Editing a minibinder against a bacterial SGNH esterase domain

The target is a bacterial protein containing an SGNH hydrolase-type esterase domain. Its site comprises an exposed strand, a neighboring helix and the surrounding loops.

Target sequence: MVNAGSSGDTTAGGLRRLPAILRAHQEIDIFIVELGINDVFRGVDLEQIRENLQAIIDQTRARHPNVAVIVAGMQLPGYSSEDYVSAFGSMFASLAKKNRATSIPFFLEGVAGDPSLNQWDRVHPNAAGQRVLAENVWRVLEPILRKRFAAPNSPRPG

Starting 65-residue binder: MSEELRELKRVAAEHGVEVSDDGDTPVNGTKKPIVQFIHGDSNATPEEKLAFILTLNDRIKEAEQ

This is the structural model for those sequences.
Amino acid sequence: MVNAGSSGDTTAGGLRRLPAILRAHQEIDIFIVELGINDVFRGVDLEQIRENLQAIIDQTRARHPNVAVIVAGMQLPGYSSEDYVSAFGSMFASLAKKNRATSIPFFLEGVAGDPSLNQWDRVHPNAAGQRVLAENVWRVLEPILRKRFAAPNSPRPG
Amino acid sequence: MSEELRELKRVAAEHGVEVSDDGDTPVNGTKKPIVQFIHGDSNATPEEKLAFILTLNDRIKEAEQ
């Protein structure tokens, strides 16, 4: 199934919505971005995806200098014949490292390929799958949040 | 405003979570620290969005303890 969704489905859509999202709060402490998979389904060039994600990180930090950024790692099926698949899968961890951000290694871990955790299209997580995704996010989010709760004025990385 | 979005906002508000008109939700939007999530799954139903949001918010509340 092709996900044509709202403009927020792609990195370009996320970037368009970003100014309003950043203005909604005086200070955002943690910013989690999970975008890129729908760009691929729409044929967007990997360099454009990477540039849009970089711009999202840059604008977020410009508006909220103390924010911790988390980048959700996404994977595509297929391996041997597709340099694009490999480059896409490694882009998120590389982007996080370049920006001294944290990455979620595999956002869809434990969900991808399980029919009981996806809608009938076998691509989009159902409610049960969404709970597993939340746990995948939590594993990375928890140490960051606990540090922030314990020391509200803690210095930020970077 | 769709009935689905209205219900999503109502249930999220019962858990102290604010939901935007486009269905994206700041996690822990009314408490510090402020966690903002931007994601690409706009095809999720209100029920599916709530499953993610409430699970994560319950974990955040646990961590506050």
């Amino acid at each position: 199934m092709v996900n044509a969704g709202s403009s927020g489905d792609t990195t370009a859509g996320g970037l368009r919505r970003l100014p309003a999202i950043l203005r909604a709060h005086q200070e955002i402490d943690i910013f989690i971005v999970e975008l890129g998979i729908n760009d691929v389904f729409r044929g967007v060039d990997l360099e454009q995806i990477r540039e849009n994600l970089q711009a999202i990180i840059d604008q977020t930090r410009a508006r909220h200098p103390n924010v911790a950024v988390i980048v959700a790692g996404m994977q595509l099926p297929g391996y041997s014949s597709e340099d694009y698949v490999s480059a896409f899968g490694s882009m998120f961890a590389s982007l996080a490292k370049k920006n001294r951000a944290t990455s979620i290694p595999f956002f869809l871990e434990g969900v991808a390929g399980d029919p009981s955790l996806n809608q009938w299209d076998r691509v989009h997580p159902n409610a049960a799958g969404q709970r597993v995704l939340a746990e995948n996010v939590w594993r990375v989010l928890e140490p960051i949040l606990r540090k922030r709760f314990a020391a509200p004025n803690s210095p930020r990385p970077g | 405003m769709s009935e689905e979005l209205r219900e999503l906002k109502r249930v999220a508000a019962e858990h102290g979570v604010e939901v935007s008109d486009d269905g994206d939700t700041p996690v822990n939007g009314t408490k510090k620290p402020i966690v903002q999530f931007i994601h690409g799954d706009s095809n999720a139903t209100p029920e599916e969005k709530l499953a993610f949001i409430l699970t994560l918010n319950d974990r955040i509340k646990e961590a506050e303890q």

At the start, binder residues 34–40 paired with the target's strand (I30–E34), while the binder's second helix lay along the target's helix (A127–F149). Nothing here was made or tested; all structures and outcomes were computed.

1. After F37M+F52L, the binder was predicted to hold on about as tightly as the running best, the starting design, which stayed. On the binder's strand, M37 kept phenylalanine's contacts with target I32, E34 and F107. On its helix, L52 still met target Q130, L133 and A134 but lost V137. Smaller hydrophobic side chains apparently sufficed.

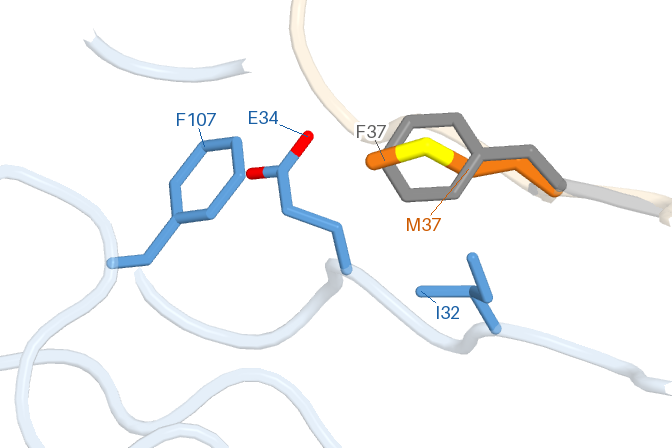
F37M beside target I32, E34 and F107, with the old side chain gray, the new orange and target residues blue. Here and below, any dashes link polar atoms that lie close in one sampled model; a bond that most other predictions lack is treated as absent in the text.

2. One would expect the A51L variant to bind far more weakly than the running best. Binder A51 had nestled against target A127 and R131. Leucine found no steady contact, the pose shifted, and binder E48 came away from target Q119, N126 and A127. The helices probably sat too close here to admit leucine.

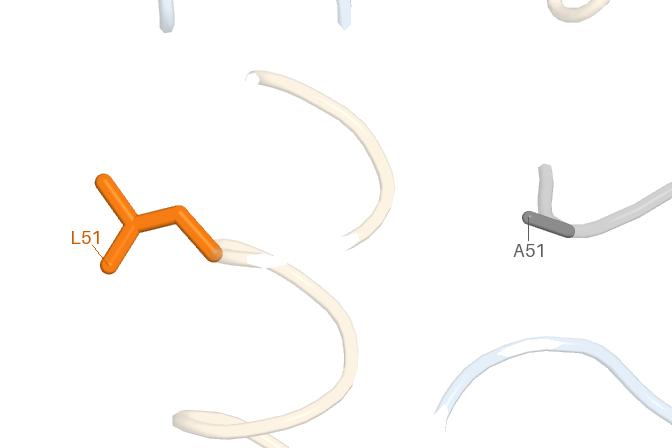
A51L, with the old binder overlaid on the new pose and no target residue near enough to draw.

3. With G40F+F52L, the predicted verdict was severe impairment. Binder loop residue G40 had made backbone hydrogen bonds to target E34 and N38, and the variant had no reliable placement. Since F52L was tolerated in round 1, suspicion fell on crowding by the new ring, though G40F was never tried alone.

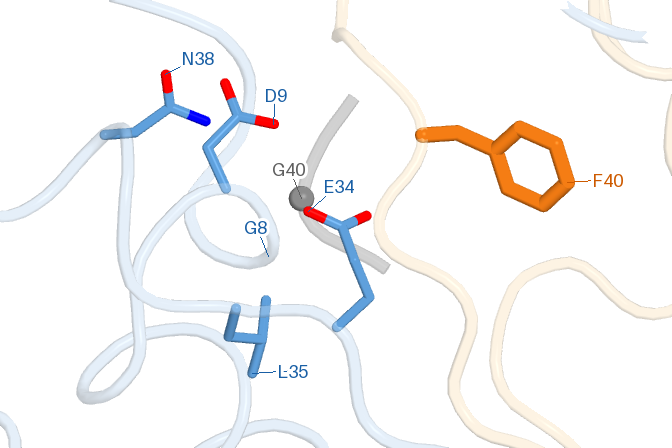
G40F overlaid on the earlier pose, near target G8, D9, E34, L35 and N38.

4. Computationally, the binder carrying D22W+A51F bound far less favorably than the running best, and its position was uncertain. Binder loop residue D22 had lacked a steady contact. A ring replacing A51 against target A127 and R131 would fit the crowding inferred in round 2, but the tryptophan may also have mattered.

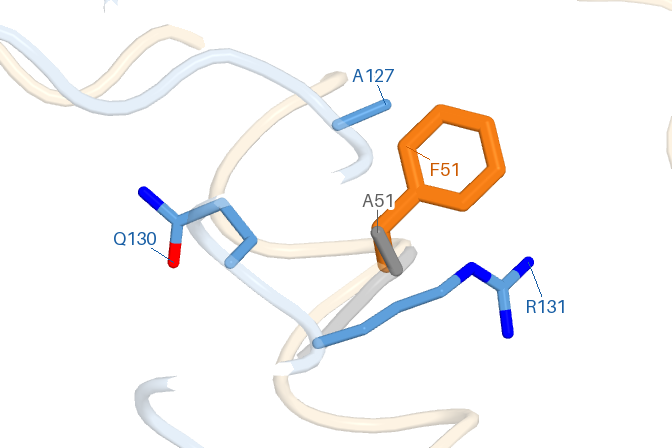
A51F beside target A127, Q130 and R131.

5. R59D+E64R was predicted to be strongly detrimental, with no dependable binding pose. On the binder's helix, R59 had formed a salt bridge with target E135 and leaned on W138, while E64 touched target F149. Aspartate would face E135 with a like charge, a plausible but unisolated cause.

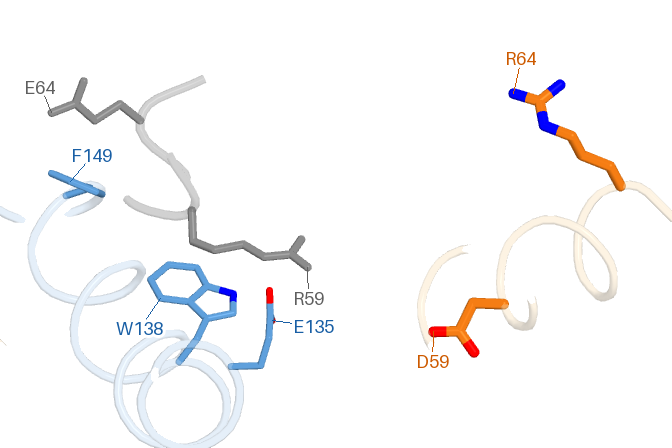
R59D+E64R overlaid on the earlier pose, with target E135, W138 and F149.

6. After D24E+Q36L, the modelled grip roughly matched that of the running best, which stayed. Binder loop position 24 made no steady contact either way. Binder Q36 had rested on target I21, I28 and F31, with backbone bonds to I30 and I32. In a shifted pose, L36 bonded instead to the backbone of target V2, A4 and G5, so the tie compared different arrangements.

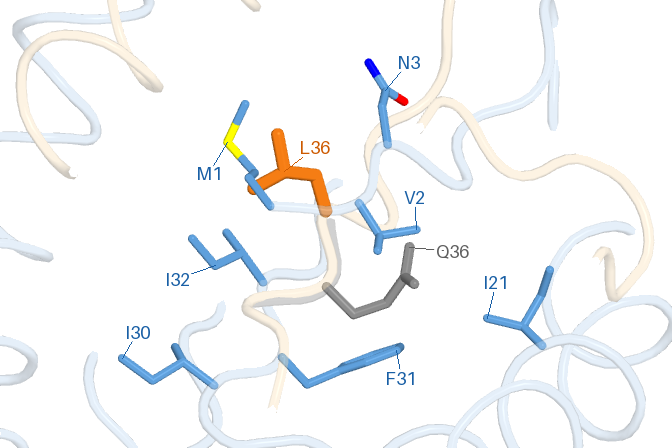
Q36L with target M1, V2, N3, I21, I30, F31 and I32.

7. One would expect E7R+E64L to bind more tightly, and it became the running best. Position 7, in the binder's first helix, had no steady target contact before or after. Binder L64 met target F149 as glutamate had. Leucine should suit that aromatic neighbor better, but the contacts did not show which edit helped.

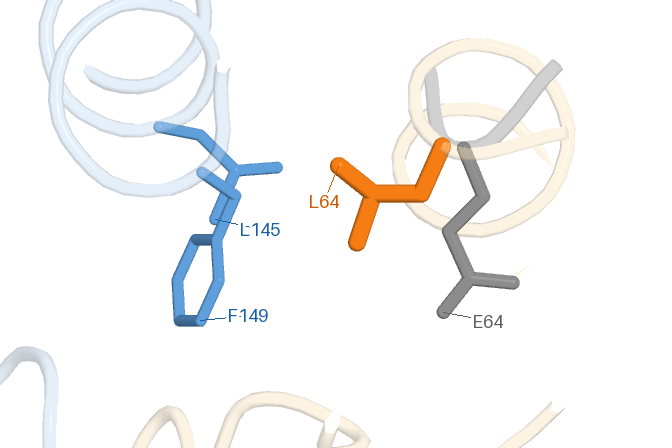
E64L beside target L145 and F149.

8. With Q36F+I38N, the computed verdict was impairment. Binder I38 had packed against target I21, F31 and L35, among others. Both edited positions lost their backbone bonds to the target's strand and bonded to its N-terminal segment instead, while binder P33 left target L145 and F149. The original pairing seemed preferable.

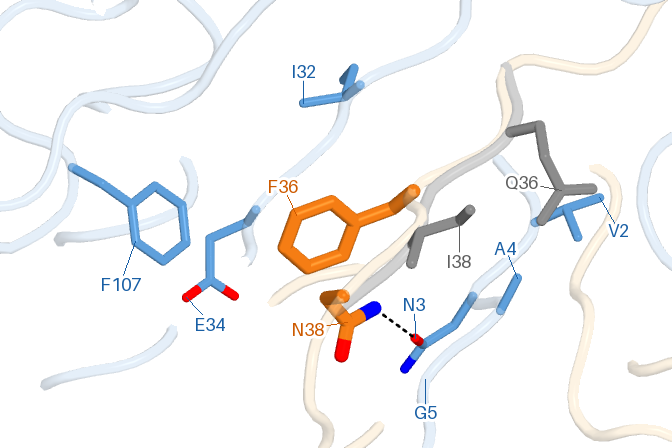
Q36F+I38N with target V2–G5, I32, E34 and F107.

9. Computationally, E48D+A51G bound much less favorably than the running best. Binder E48 had hydrogen-bonded to target Q119 and lain against N126 and A127; aspartate only grazed that area. Binder G51 lost target A127 and just brushed R131. Shortening both side chains probably left this end of the helix poorly anchored.

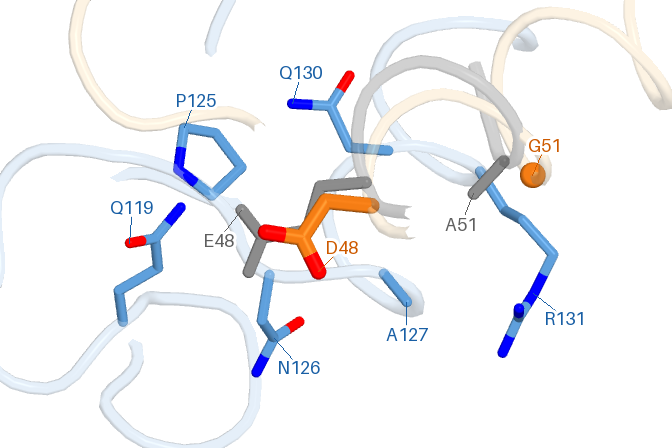
E48D+A51G near target Q119, P125, N126, A127, Q130 and R131.

10. A51G+L56I was predicted to be detrimental. Binder G51 made no steady contact, and I56 kept target A134 and V137 but lost leucine's reach to W138 and L141. Glycine and isoleucine also favor helices less than the residues they replaced, so either edit could have contributed.

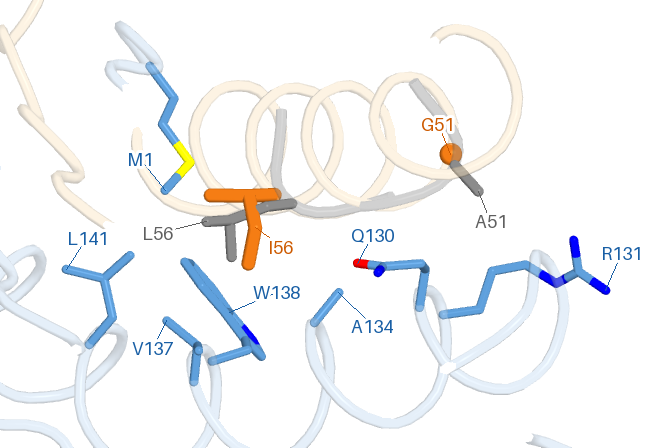
A51G+L56I with target residues including R131, A134, V137, W138 and L141.

11. After D24A+N28F, the binder was predicted to hold on more tightly and became the running best. Neither position had touched the target steadily. Binder A24 now skimmed target R17, while F28, on the binder's second strand, still had no steady partner. Nearby, binder V27 gained target H25, but these small changes did not clearly explain the improvement.

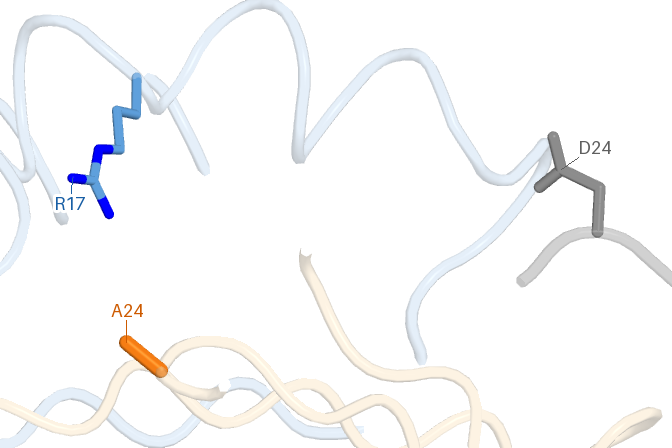
D24A near target R17, with the old binder overlaid on the new pose.

12. One would expect the N43V variant to bind more weakly than the running best. In the binder's loop, N43 had hydrogen-bonded to target H124 and, through a backbone bond, to Q119. Valine still touched H124 but lost both bonds, suggesting that polar pairing mattered more here than simple contact.

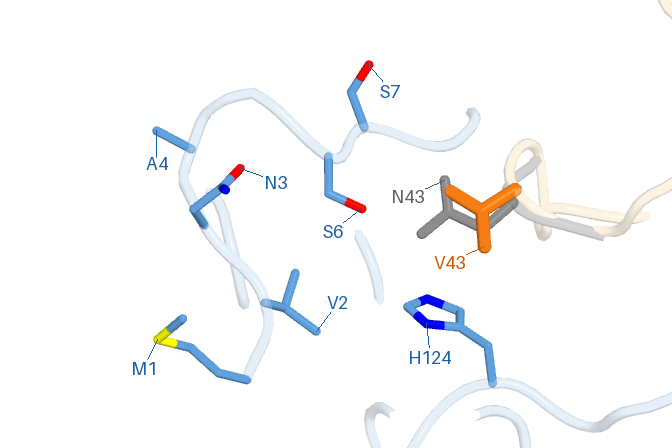
N43V with target H124 and N-terminal residues including S6 and S7.

13. With H39Y, the predicted verdict was improvement, making this the running best. Just past the binder's strand, H39 had hydrogen-bonded to target E34 and touched F107. Tyrosine traded those contacts for a hydrogen bond to target Q130, perhaps better placed thanks to its longer reach. Binder I38 also exchanged target I21 for V33.

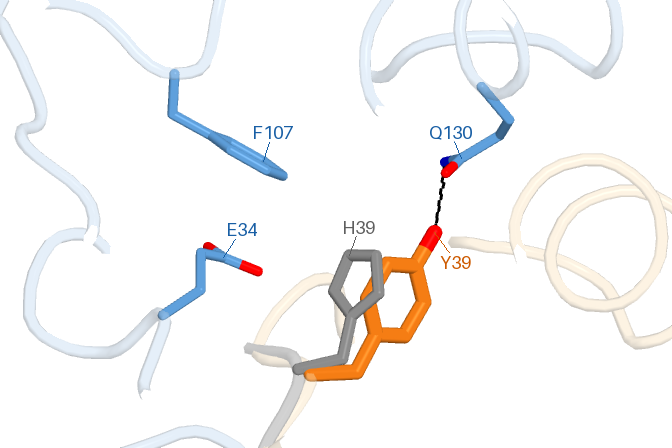
H39Y with target E34, F107 and Q130.

14. Computationally, the binder carrying I38N bound less favorably than the running best. Binder I38 had filled a hydrophobic patch of target F31, V33 and L35, with backbone bonds to I32 and E34. Asparagine kept only faint contact with the last two. This single edit suggested that nonpolar packing supported the strand pairing.

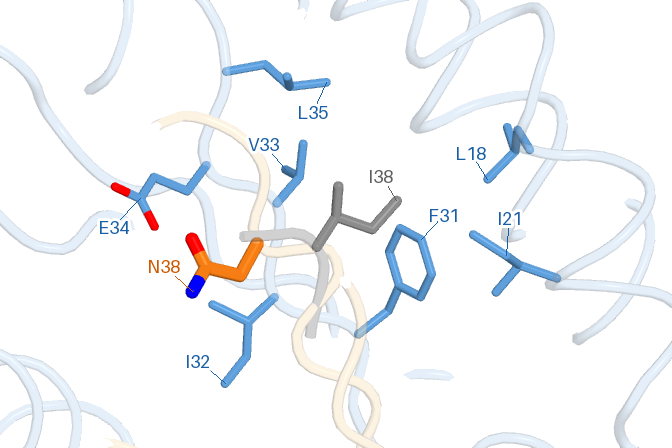
I38N among target L18, I21 and F31–L35.

15. Q36H+A63L was predicted to be highly detrimental. Binder H36 retained glutamine's contacts. Near the end of the binder's helix, L63 added target L145 and R146 to alanine's contact with W138, while binder P33 and L64 both lost L145. Leucine may have displaced its neighbors, but the contacts hardly explained so large a drop.

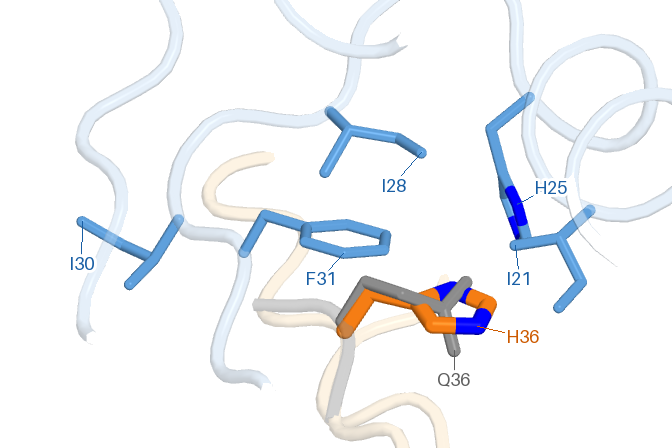
Q36H beside target I21, H25, I28, I30 and F31.

16. After Q36M+A44L, modelled binding was about as tight as for the running best, which stayed. Binder M36 kept glutamine's contacts and added target H25. In the binder's loop, L44 only brushed the target near Q119 and Q130, much like alanine. Losses elsewhere, including binder D41's hydrogen bond to target Q130, may have offset any gain.

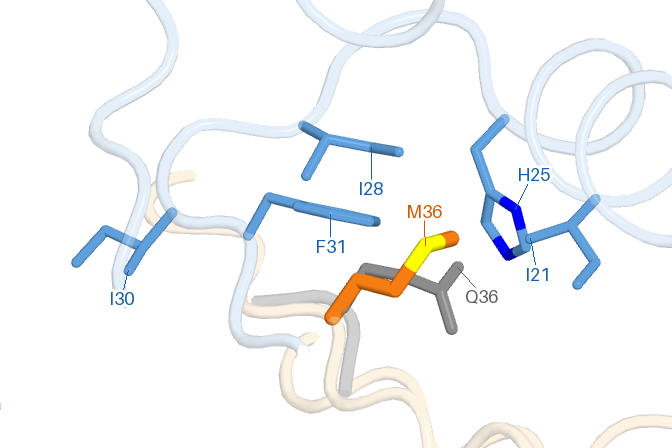
Q36M beside target I21, H25, I28, I30 and F31.

17. One would expect P33V+Y39E to bind far more weakly than the running best. Just before the binder's strand, P33 had touched target D29, L145 and F149; valine kept only F149. Binder E39 lost tyrosine's bond to target Q130 and put a negative charge near target E34. Poorer packing and repulsion were both plausible causes.

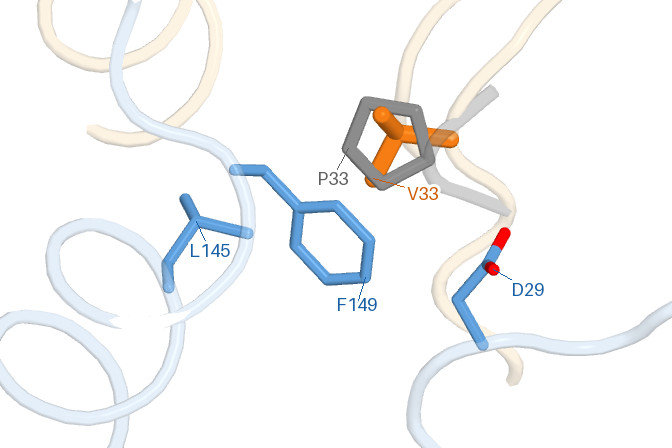
P33V near target D29, L145 and F149.

The overall best came from round 13 and carried E7R+D24A+N28F+H39Y+E64L. It was predicted to bind far better than the start, with a confidently modelled interface.

Final sequence: MSEELRRLKRVAAEHGVEVSDDGATPVFGTKKPIVQFIYGDSNATPEEKLAFILTLNDRIKEALQ

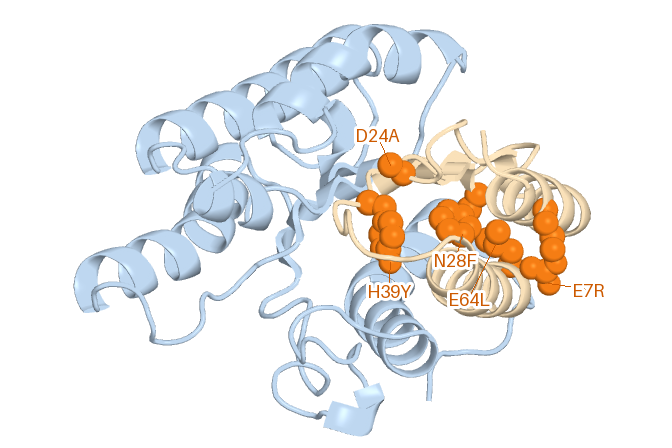
The final complex, with the target pale blue, the binder pale orange and the changed side chains as orange spheres.

The predictions favored a binder strand paired with target I30–E34, with hydrophobic side chains at binder positions 37 and 38 and proline leading in at 33. Glutamine or methionine at 36 preserved the pairing. In the following loop, they favored Y39 bonding to target Q130, a compact G40, and N43 bonding to target H124.

Along the binder's helix, they favored E48 reaching target Q119, alanine at 51, hydrophobic residues at 52, 56 and 64, and R59 opposite target E135. The clearest things to avoid, each shown by a single edit, were leucine's bulk at 51, a polar replacement at 38 and the loss of hydrogen bonding at 43. Paired edits also cautioned, less conclusively, against acids at 39 or 59, larger residues at 40 or 63, and glycine at 51.